Substitutions in an antibody Fv modelled against a PemK/MazF family toxin

The target is a type II toxin-antitoxin system PemK/MazF family toxin from Neglectibacter timonensis: MIDVTIQTGDMYWCDLGAGGDSDKIRKMRPVIVVKCEQNSTLAHVVPLTGNPHKPRNLRHITIMGYGLHKPSTTLIEQVCLVEKASLNGRIGSIRGTEELEQILTCLAQYFSPDAA

The starting Fv, with VH and VL each numbered sequentially, is: VH: QVQLQESGPGLVKPSETLSLTCTVSGGSISSSNVLEGWIRQPPGKGLEWIGSIDHRGSTNYNPSLKSRVTISVDTSKNQFSLKMNSMTAADTAVYYCARILLLGLSPNGKRIIGWVAYWGQGTLVTVSS VL: QSALTQPPSVSGAPGQRVAISCTGSSALISSRVLVHWYQQLPRTAPKLLIYGISLRRSGVPDRFSGSQSGTSASLVITGLQPEDEADYFCQSNDRNTNAIVFGTGTKVTVL

Backbone model:
């Protein structure tokens, strides 16, 4: 029973091509679970890309290893809600790592208002 | 799991130069996600950041100490070091090496500093004749 | 001269709540400048307790919590335990200079 073990920091393949959003990252992509509740069918995930961009959103953290085949950069601005059932094929986990601390902090700051 | 260990002399004569080395294990000093740094604490007192260095060798120093501090890296040994000139009794302190996490870059290209994720055990340095 | 100011000491009986304030200029504490907290047990190195205002490091009990409002941050310990007796430091990064700045430190005494 795989679904009882989804935790923050776990990484899965997830099909992000459904939904028709033209600016949204698409295709089957690695994602990091950043929030999920045991009694919900839903999880919040951050997609990863192997094609790092010139810095436009500069709160991107790049991770390597943990079951990933190549350096993979978080797209924290594209955090999204998915069904847990759409999390296909576990890649690995960054649970308990400094990378997860950095990613969660960058995610929180992305939504923080600027101070005057 | 990242570990940091200070090494160097525990006693330094006044006006001489302190030289400390930090050896990092369980993590690379070549990572672009971190800074390596030095922090000190005089006995019974608070914490004072001395300076930090990134994976490319770029440094940032506490302005009050900048004129006498040099931090450097040796990537082949996964080590970084502190040299502090002109030591006085006021410099007696526990010296910690530290790993500082970054939170990416600001729009103007400055590194966004996070927090000290890992500390060495500390080494007491006494400045005495 | 940028400074993060904390009370020198706070105390409480086991089971009680204590709060530690950390105040500074807007260059040191604001919505853009996060505060982190460290615990230093006697004769040991500091260790990270709370990062990014309110996130607990792995292994830190949930009786420790952090918050931030305006130019002030707070660390709260509920259900105070004897092992919580330690020095506590806040830390931030000066928005203008990128210097790492530690608070003046607070000794927590468990009565």
């Amino acid at each position: 029973m795989i679904d009882v073990t989804i935790q923050t920091g776990d990484m899965y393949w997830c099909d992000l091509g459904a939904g028709g959003d033209s600016d949204k990252i698409r295709k089957m992509r690695p994602v990091i679970v950043v929030k999920c509740e045991q009694n919900s069918t839903l999880a919040h995930v951050v997609p990863l890309t192997g094609n790092p961009h010139k810095p436009r959103n500069l709160r991107h953290i790049t991770i390597m290893g943990y079951g990933l085949h190549k350096p993979s950069t978080t797209l924290i601005e594209q955090v999204c809600l998915v069904e847990k059932a759409s999390l296909n094929g576990r890649i690995g986990s960054i649970r308990g790592t400094e990378e997860l601390e950095q990613i969660l902090t960058c995610l929180a700051q992305y939504f923080s208002p600027d101070a005057a | 799991q990242v570990q940091l260990q200070e090494s160097g002399p525990g006693l330094v004569k006044p006006s001489e130069t302190l030289s400390l080395t930090c050896t990092v294990s369980g993590g690379s000093i070549s990572s672009s996600n971190v800074l390596e740094g030095w922090i000190r604490q005089p006995p019974g007192k608070g914490l004072e950041w001395i300076g930090s260095i990134d994976h490319r060798g770029s440094t940032n120093y506490n302005p009050s100490l900048k004129s006498r501090v040099t931090i450097s890296v040796d990537t082949s040994k996964n080590q970084f070091s502190l040299k502090m000139n002109s030591m006085t009794a006021a410099d007696t302190a526990v010296y910690y090496c530290a790993r500082i996490l970054l939170l990416g870059l600001s729009p103007n290209g400055k590194r966004i500093i996070g927090w000290v994720a890992y500390w060495g055990q500390g080494t007491l340095v006494t400045v005495s004749s | 001269q940028s400074a993060l100011t904390q009370p020198p000491s706070v105390s409480g009986a086991p089971g009680q709540r204590v709060a530690i304030s950390c105040t500074g200029s807007s260059a040191l504490i604001s919505s853009r400048v996060l505060v982190h907290w460290y615990q230093q047990l006697p004769r040991t190195a500091p260790k990270l307790l709370i990062y990014g205002i309110s996130l607990r490091r792995s292994g830190v009990p949930d009786r420790f919590s952090g918050s931030q409002s305006g130019t002030s941050a707070s660390l709260v310990i509920t259900g105070l335990q004897p092992e919580d007796e330690a020095d506590y430091f806040c830390q931030s990064n000066d928005r203008n200079t990128n210097a790492i700045v530690f608070g003046t430190g607070t000794k927590v005494t468990v009565l």

All structures and changes in binding described here come from computation, not measurement.

1. The first trial combines VH I113T + VL L55F. VH I113, in CDR-H3, has no persistent target contact, while VL L55, in CDR-L2, only grazes target T105. Predicted affinity increases, and the variant becomes the reference. VL F55 packs against target L104 and A108, whereas VH T113 remains uninvolved. The larger ring probably reaches a nonpolar patch of helix that leucine misses, although the substitutions are not tested separately.

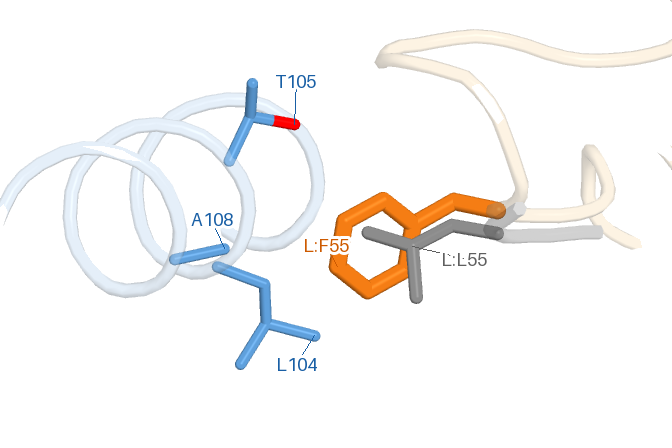
VL L55F beside target L104, T105 and A108, with the old side chain gray, the new one orange and target residues blue. Throughout, dashed lines are the polar contacts of just the one model drawn; a bond that most other predictions lack is treated as absent in the text.

2. VH L103V + P107K alters CDR-H3, where L103 rests on the helical target residues Q102, T105 and C106, and P107 on the target loop residue L58. Predicted affinity decreases sharply, so the reference stands. The complex cannot be modelled with confidence. The shorter valine may fail to fill leucine's place against the helix, but the lysine could also contribute.

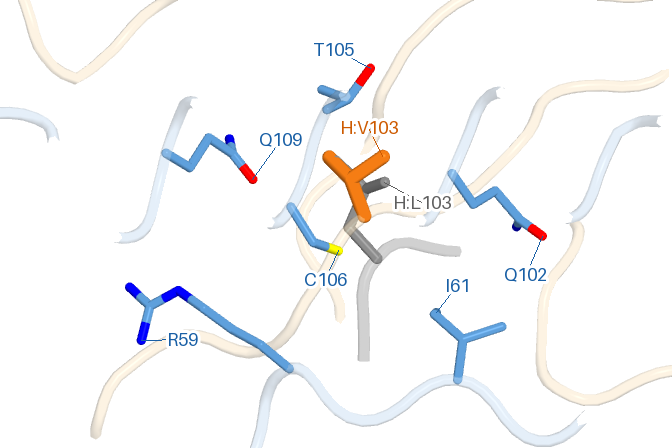
VH L103V with target R59, I61, Q102, T105, C106 and Q109.

3. VH S106D + P107E makes two CDR-H3 neighbours acidic. S106 brushes target L58, and P107 packs against it. The pair increases predicted affinity and is carried forward. VH D106 still only brushes L58, while VH E107 lies against the target's terminal A116. Negative charge may suit a target loop bearing R56 and R59, but no new salt bridge appears to support that explanation.

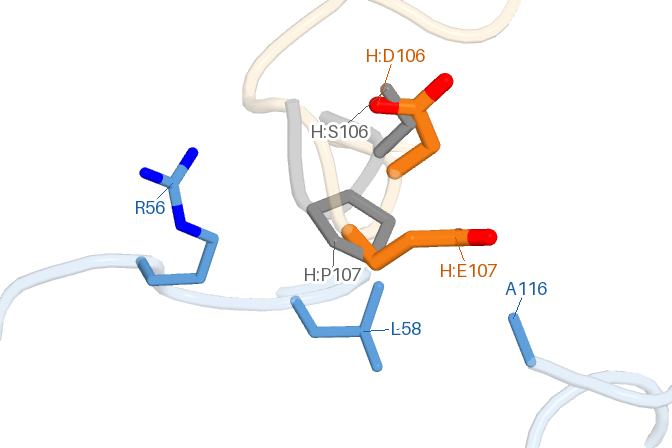
VH S106D + P107E near target R56, L58 and A116.

4. In VH G104T + VL R32G, one glycine is removed and another introduced. VH G104 lightly touches target R59, H60 and I61, and VL R32, in CDR-L1, packs on target D114 and forms a salt bridge with it. There is a large decrease in predicted affinity, and neither substitution is kept. VL G32 gives up the bridge and just grazes target Q109, while VH T104 packs on target L58. Despite some added packing elsewhere, VH L103 loses target Q102, and the backbone-to-backbone hydrogen bond between VH L105 and target R59 gives way to a different bond. Either the missing bridge or a distorted CDR-H3 could be responsible.

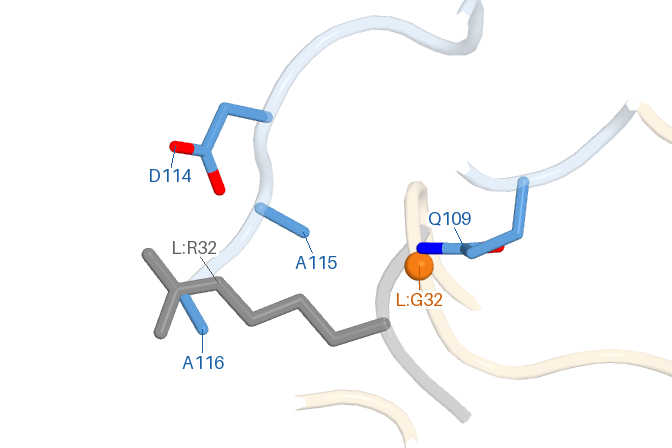
VL R32G with target Q109, D114, A115 and A116.

5. VH L103V + VL S30G again shortens the leucine lying on target Q102, T105 and C106, now alongside a CDR-L1 serine with no stable target contact. Predicted affinity decreases steeply, leaving the reference unchanged. No reliable binding arrangement emerges. Because the valine is shared with trial 2, suspicion falls mainly on it.

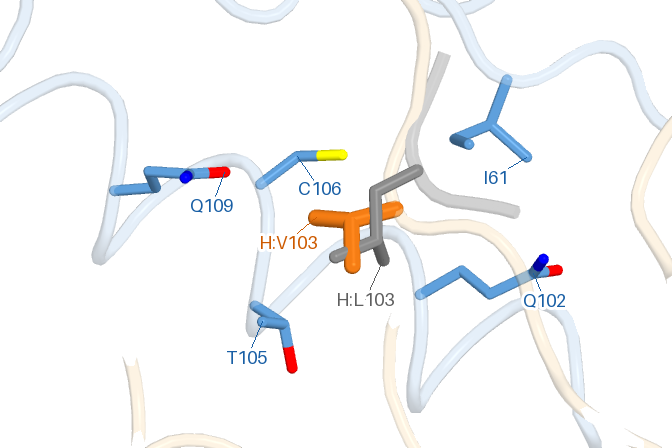
VH L103V among target I61, Q102, T105, C106 and Q109.

6. VH N33R + L103V pairs the same helix-facing substitution with one in CDR-H1, where N33 hydrogen-bonds to the backbone of target T62 and, through its own backbone, to target Q102. The decrease in predicted affinity is large, and the variant is set aside. The Fv shifts on the target. VH R33 keeps the Q102 bond but trades the T62 bond for packing on target I61, and VH V103 retains only T105. VL S31 gains hydrogen bonds near the target's C-terminus, but VH L105 loses its backbone pairing with target R59, and VL L34 leaves target Q109. Valine again seems too short for this site, though the arginine may add to the loss.

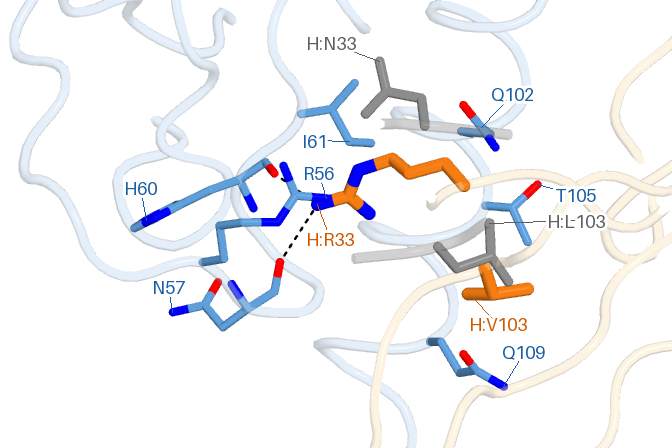
VH N33R + L103V with target R56, N57, H60, I61, Q102, T105 and Q109.

7. VH L103N + VL S31G puts a polar amide in place of the leucine on target Q102, T105 and C106, and removes a serine that skims target Q109, S112 and D114. Predicted affinity decreases greatly, and the reference is retained. The model gives no dependable placement. Asparagine is close to leucine in shape but costly to bury, so VH 103 probably needs nonpolar character as well as reach.

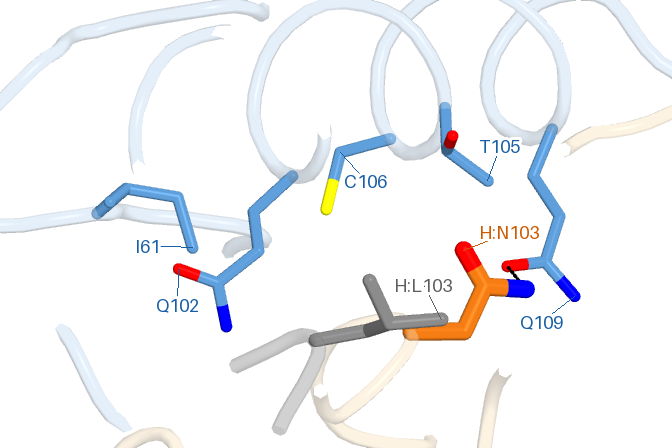
VH L103N with target I61, Q102, T105, C106 and Q109.

8. VL S31D + L34A changes CDR-L1, where S31 lies loosely by target Q109, S112 and D114, and L34 packs on Q109. Predicted affinity decreases, and the pair is dropped. VL A34 now scarcely reaches Q109, and VL D31 sits lightly against target S112, P113 and D114. Lost packing and repulsion between the aspartates are both plausible causes.

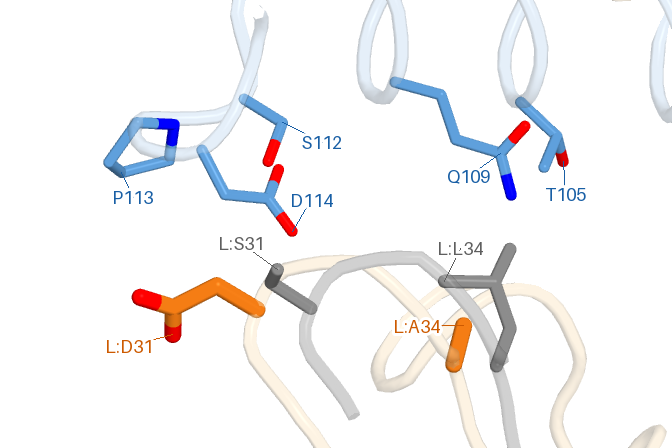
VL S31D + L34A with target T105, Q109, S112, P113 and D114.

9. The substitutions are VH I112Q + VL R57H. VH I112, in CDR-H3, packs on target R59, while VL R57, in CDR-L2, lies against target E101 and forms a salt bridge with it. A large decrease in predicted affinity leaves the reference in place. VH Q112 hydrogen-bonds to target Q109, and VL H57 to E101. A few contacts form elsewhere, but the salt bridge from VH R99 to target E98 disappears, as do the VH L103 contact with Q102 and the VH L105 backbone pairing with R59. A mostly neutral histidine is probably a poor replacement for arginine here, though either substitution could cause the wider disturbance.

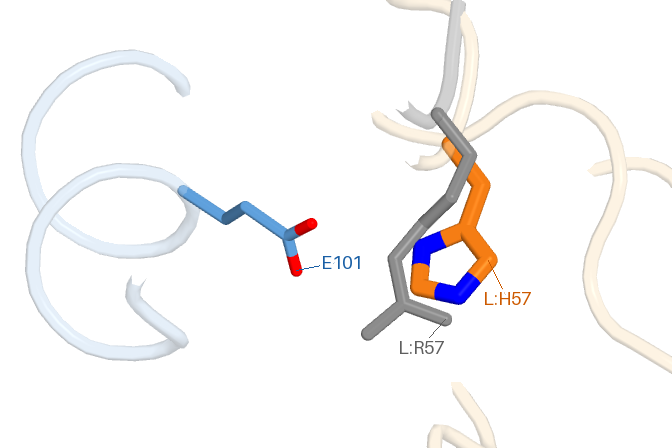
VL R57H beside target E101.

10. VH A117S + VL R32G adds a hydroxyl at a CDR-H3 position without lasting target contact, and again removes the arginine bridged to target D114. Predicted affinity increases greatly, making this variant the reference. VH S117 hydrogen-bonds to and packs against target E98, and VH R99 now packs on E98 too. VL G32 merely grazes target Q109. The closer fit around E98 is the likely source of the gain. The D114 bridge appears dispensable, which points to VH G104T as the main liability in trial 4.

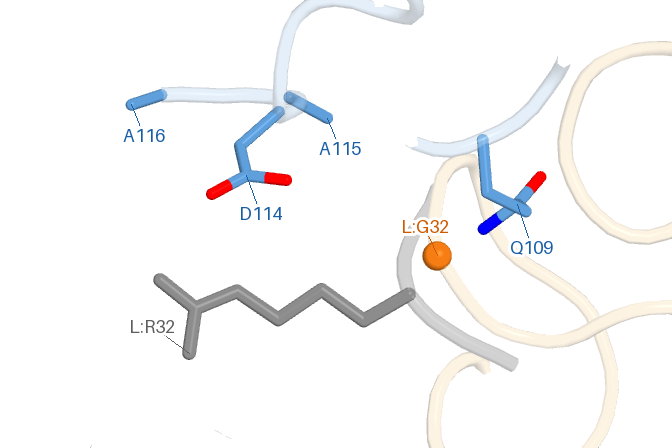
VL R32G near target Q109, D114, A115 and A116.

11. VH W115Y + VL R57Y places tyrosine at two positions facing target E101. VH W115, in CDR-H3, packs on E101 and T105, and VL R57 supplies the salt bridge. Predicted affinity decreases sharply, and neither tyrosine is kept. The variant has no well-defined position on the target. A smaller ring and a lost positive charge could each weaken the modelled hold on the helix.

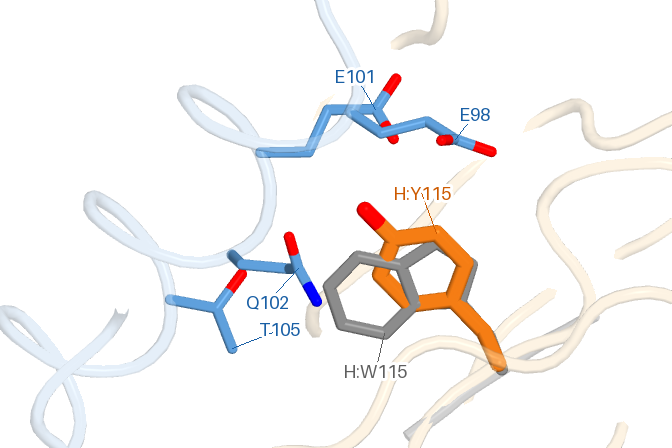
VH W115Y, overlaid on the reference pose, with target E98, E101, Q102 and T105.

12. VH D106E + W115R lengthens the acid that brushes target L58 and replaces the tryptophan covering target E101 and T105. The result is a large decrease in predicted affinity, with no change of reference. How the variant would bind is unresolved. Although arginine might seem suited to the nearby glutamates, this trial and the previous one suggest that the broad indole surface matters more.

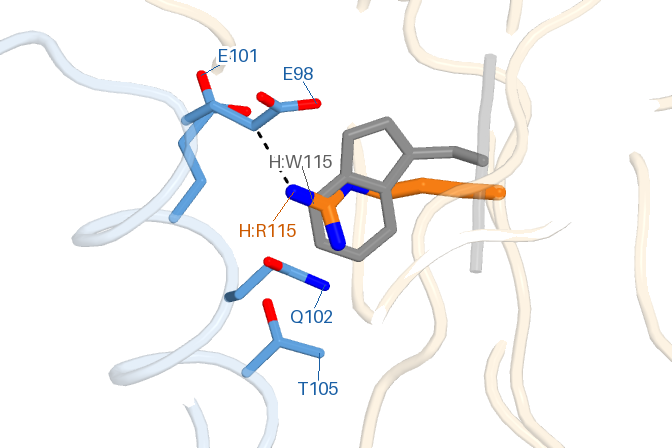
VH W115R with target E98, E101, Q102 and T105.

13. VH R99H + D106T removes opposite charges from CDR-H3. R99 both packs on target E98 and forms a salt bridge with it, while D106 touches target L58 only lightly. Predicted affinity decreases, so the reference holds. VH H99 hardly reaches E98, and VH T106 keeps the faint L58 contact. The missing bridge is the simplest explanation, although the acid at VH 106 may also count.

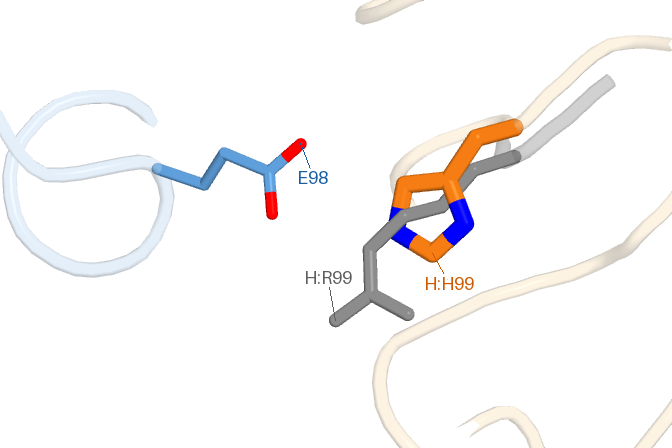
VH R99H beside target E98.

14. VH L105D + S117L replaces the leucine whose backbone pairs with that of target R59 and the serine bonded to target E98. Predicted affinity decreases steeply, and the variant is discarded. No trustworthy model of the complex results. Leucine cannot supply serine's side-chain hydrogen bond and may crowd E98, while aspartate may unsettle the backbone pairing.

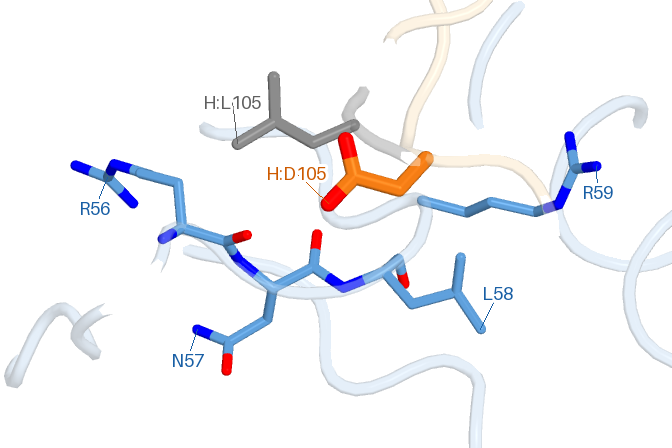
VH L105D, overlaid on the reference pose, with target R56, N57, L58 and R59.

15. VL G52Y + R57K alters CDR-L2, where G52 just touches target T105 and R57 forms the salt bridge to target E101. The pair greatly decreases predicted affinity and is not adopted. Its placement on the target is uncertain. Tyrosine may not fit so near the helix, and lysine, though positive, lacks arginine's reach and hydrogen-bonding geometry.

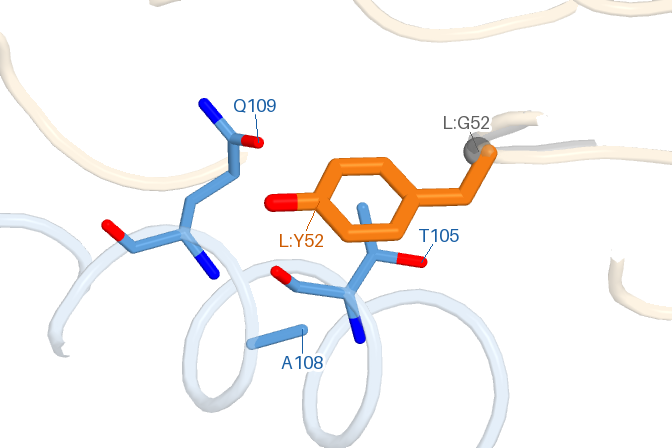
VL G52Y, overlaid on the reference pose, with target T105, A108 and Q109.

16. VH L105M + E107H changes the residue paired with the backbone of target R59 and the glutamate that, in the current reference, packs on target L58. Predicted affinity is essentially unchanged, and the reference is retained. VH M105 only skims L58 and R59, and VH H107 makes no steady contact. The contacts do not explain this tolerance, but they suggest that neither original interaction is indispensable.

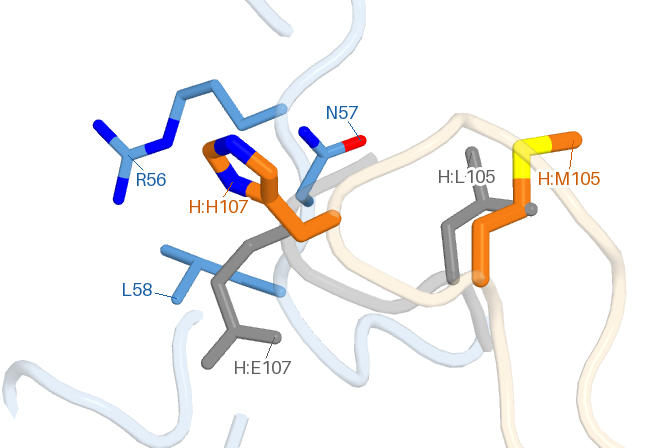
VH L105M + E107H with target R56, N57 and L58.

The best design comes from trial 10, and its predicted affinity is far higher than that of the starting Fv. It carries VH S106D + P107E + I113T + A117S and VL R32G + L55F, and its interface is modelled with confidence: VH: QVQLQESGPGLVKPSETLSLTCTVSGGSISSSNVLEGWIRQPPGKGLEWIGSIDHRGSTNYNPSLKSRVTISVDTSKNQFSLKMNSMTAADTAVYYCARILLLGLDENGKRITGWVSYWGQGTLVTVSS VL: QSALTQPPSVSGAPGQRVAISCTGSSALISSGVLVHWYQQLPRTAPKLLIYGISFRRSGVPDRFSGSQSGTSASLVITGLQPEDEADYFCQSNDRNTNAIVFGTGTKVTVL

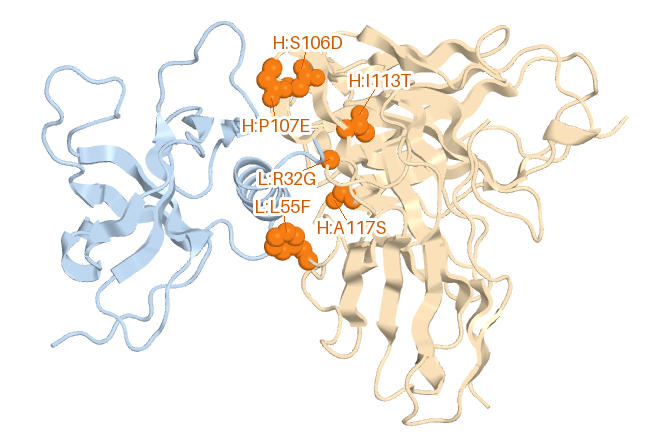
The whole final complex, with the target pale blue, the Fv pale orange and side chains that differ from the start shown as orange spheres.

The predictions favor a binder centred on the target's helical surface from E98 to Q109, although paired substitutions leave individual contributions inferred. The target's glutamates are best met by arginines, VH R99 at E98 and VL R57 at E101, with a small hydroxyl at VH 117 also bonding to E98. The adjoining surface suits substantial nonpolar side chains: VH L103 on Q102, T105 and C106, VH W115 on E101 and T105, VL F55 on L104 and A108, and VL L34 on Q109. VH N33 and I112 extend the interface to target T62 and R59.

The predictions disfavor shortening VH L103 or making it polar, replacing VH W115 or either of those arginines, enlarging the glycines at VH 104 and VL 52, and placing an acid at VL 31 near target D114. There is more latitude at the edges, where VH 105 and 107 accept methionine and histidine together, and the salt bridge from VL 32 to target D114 can be given up.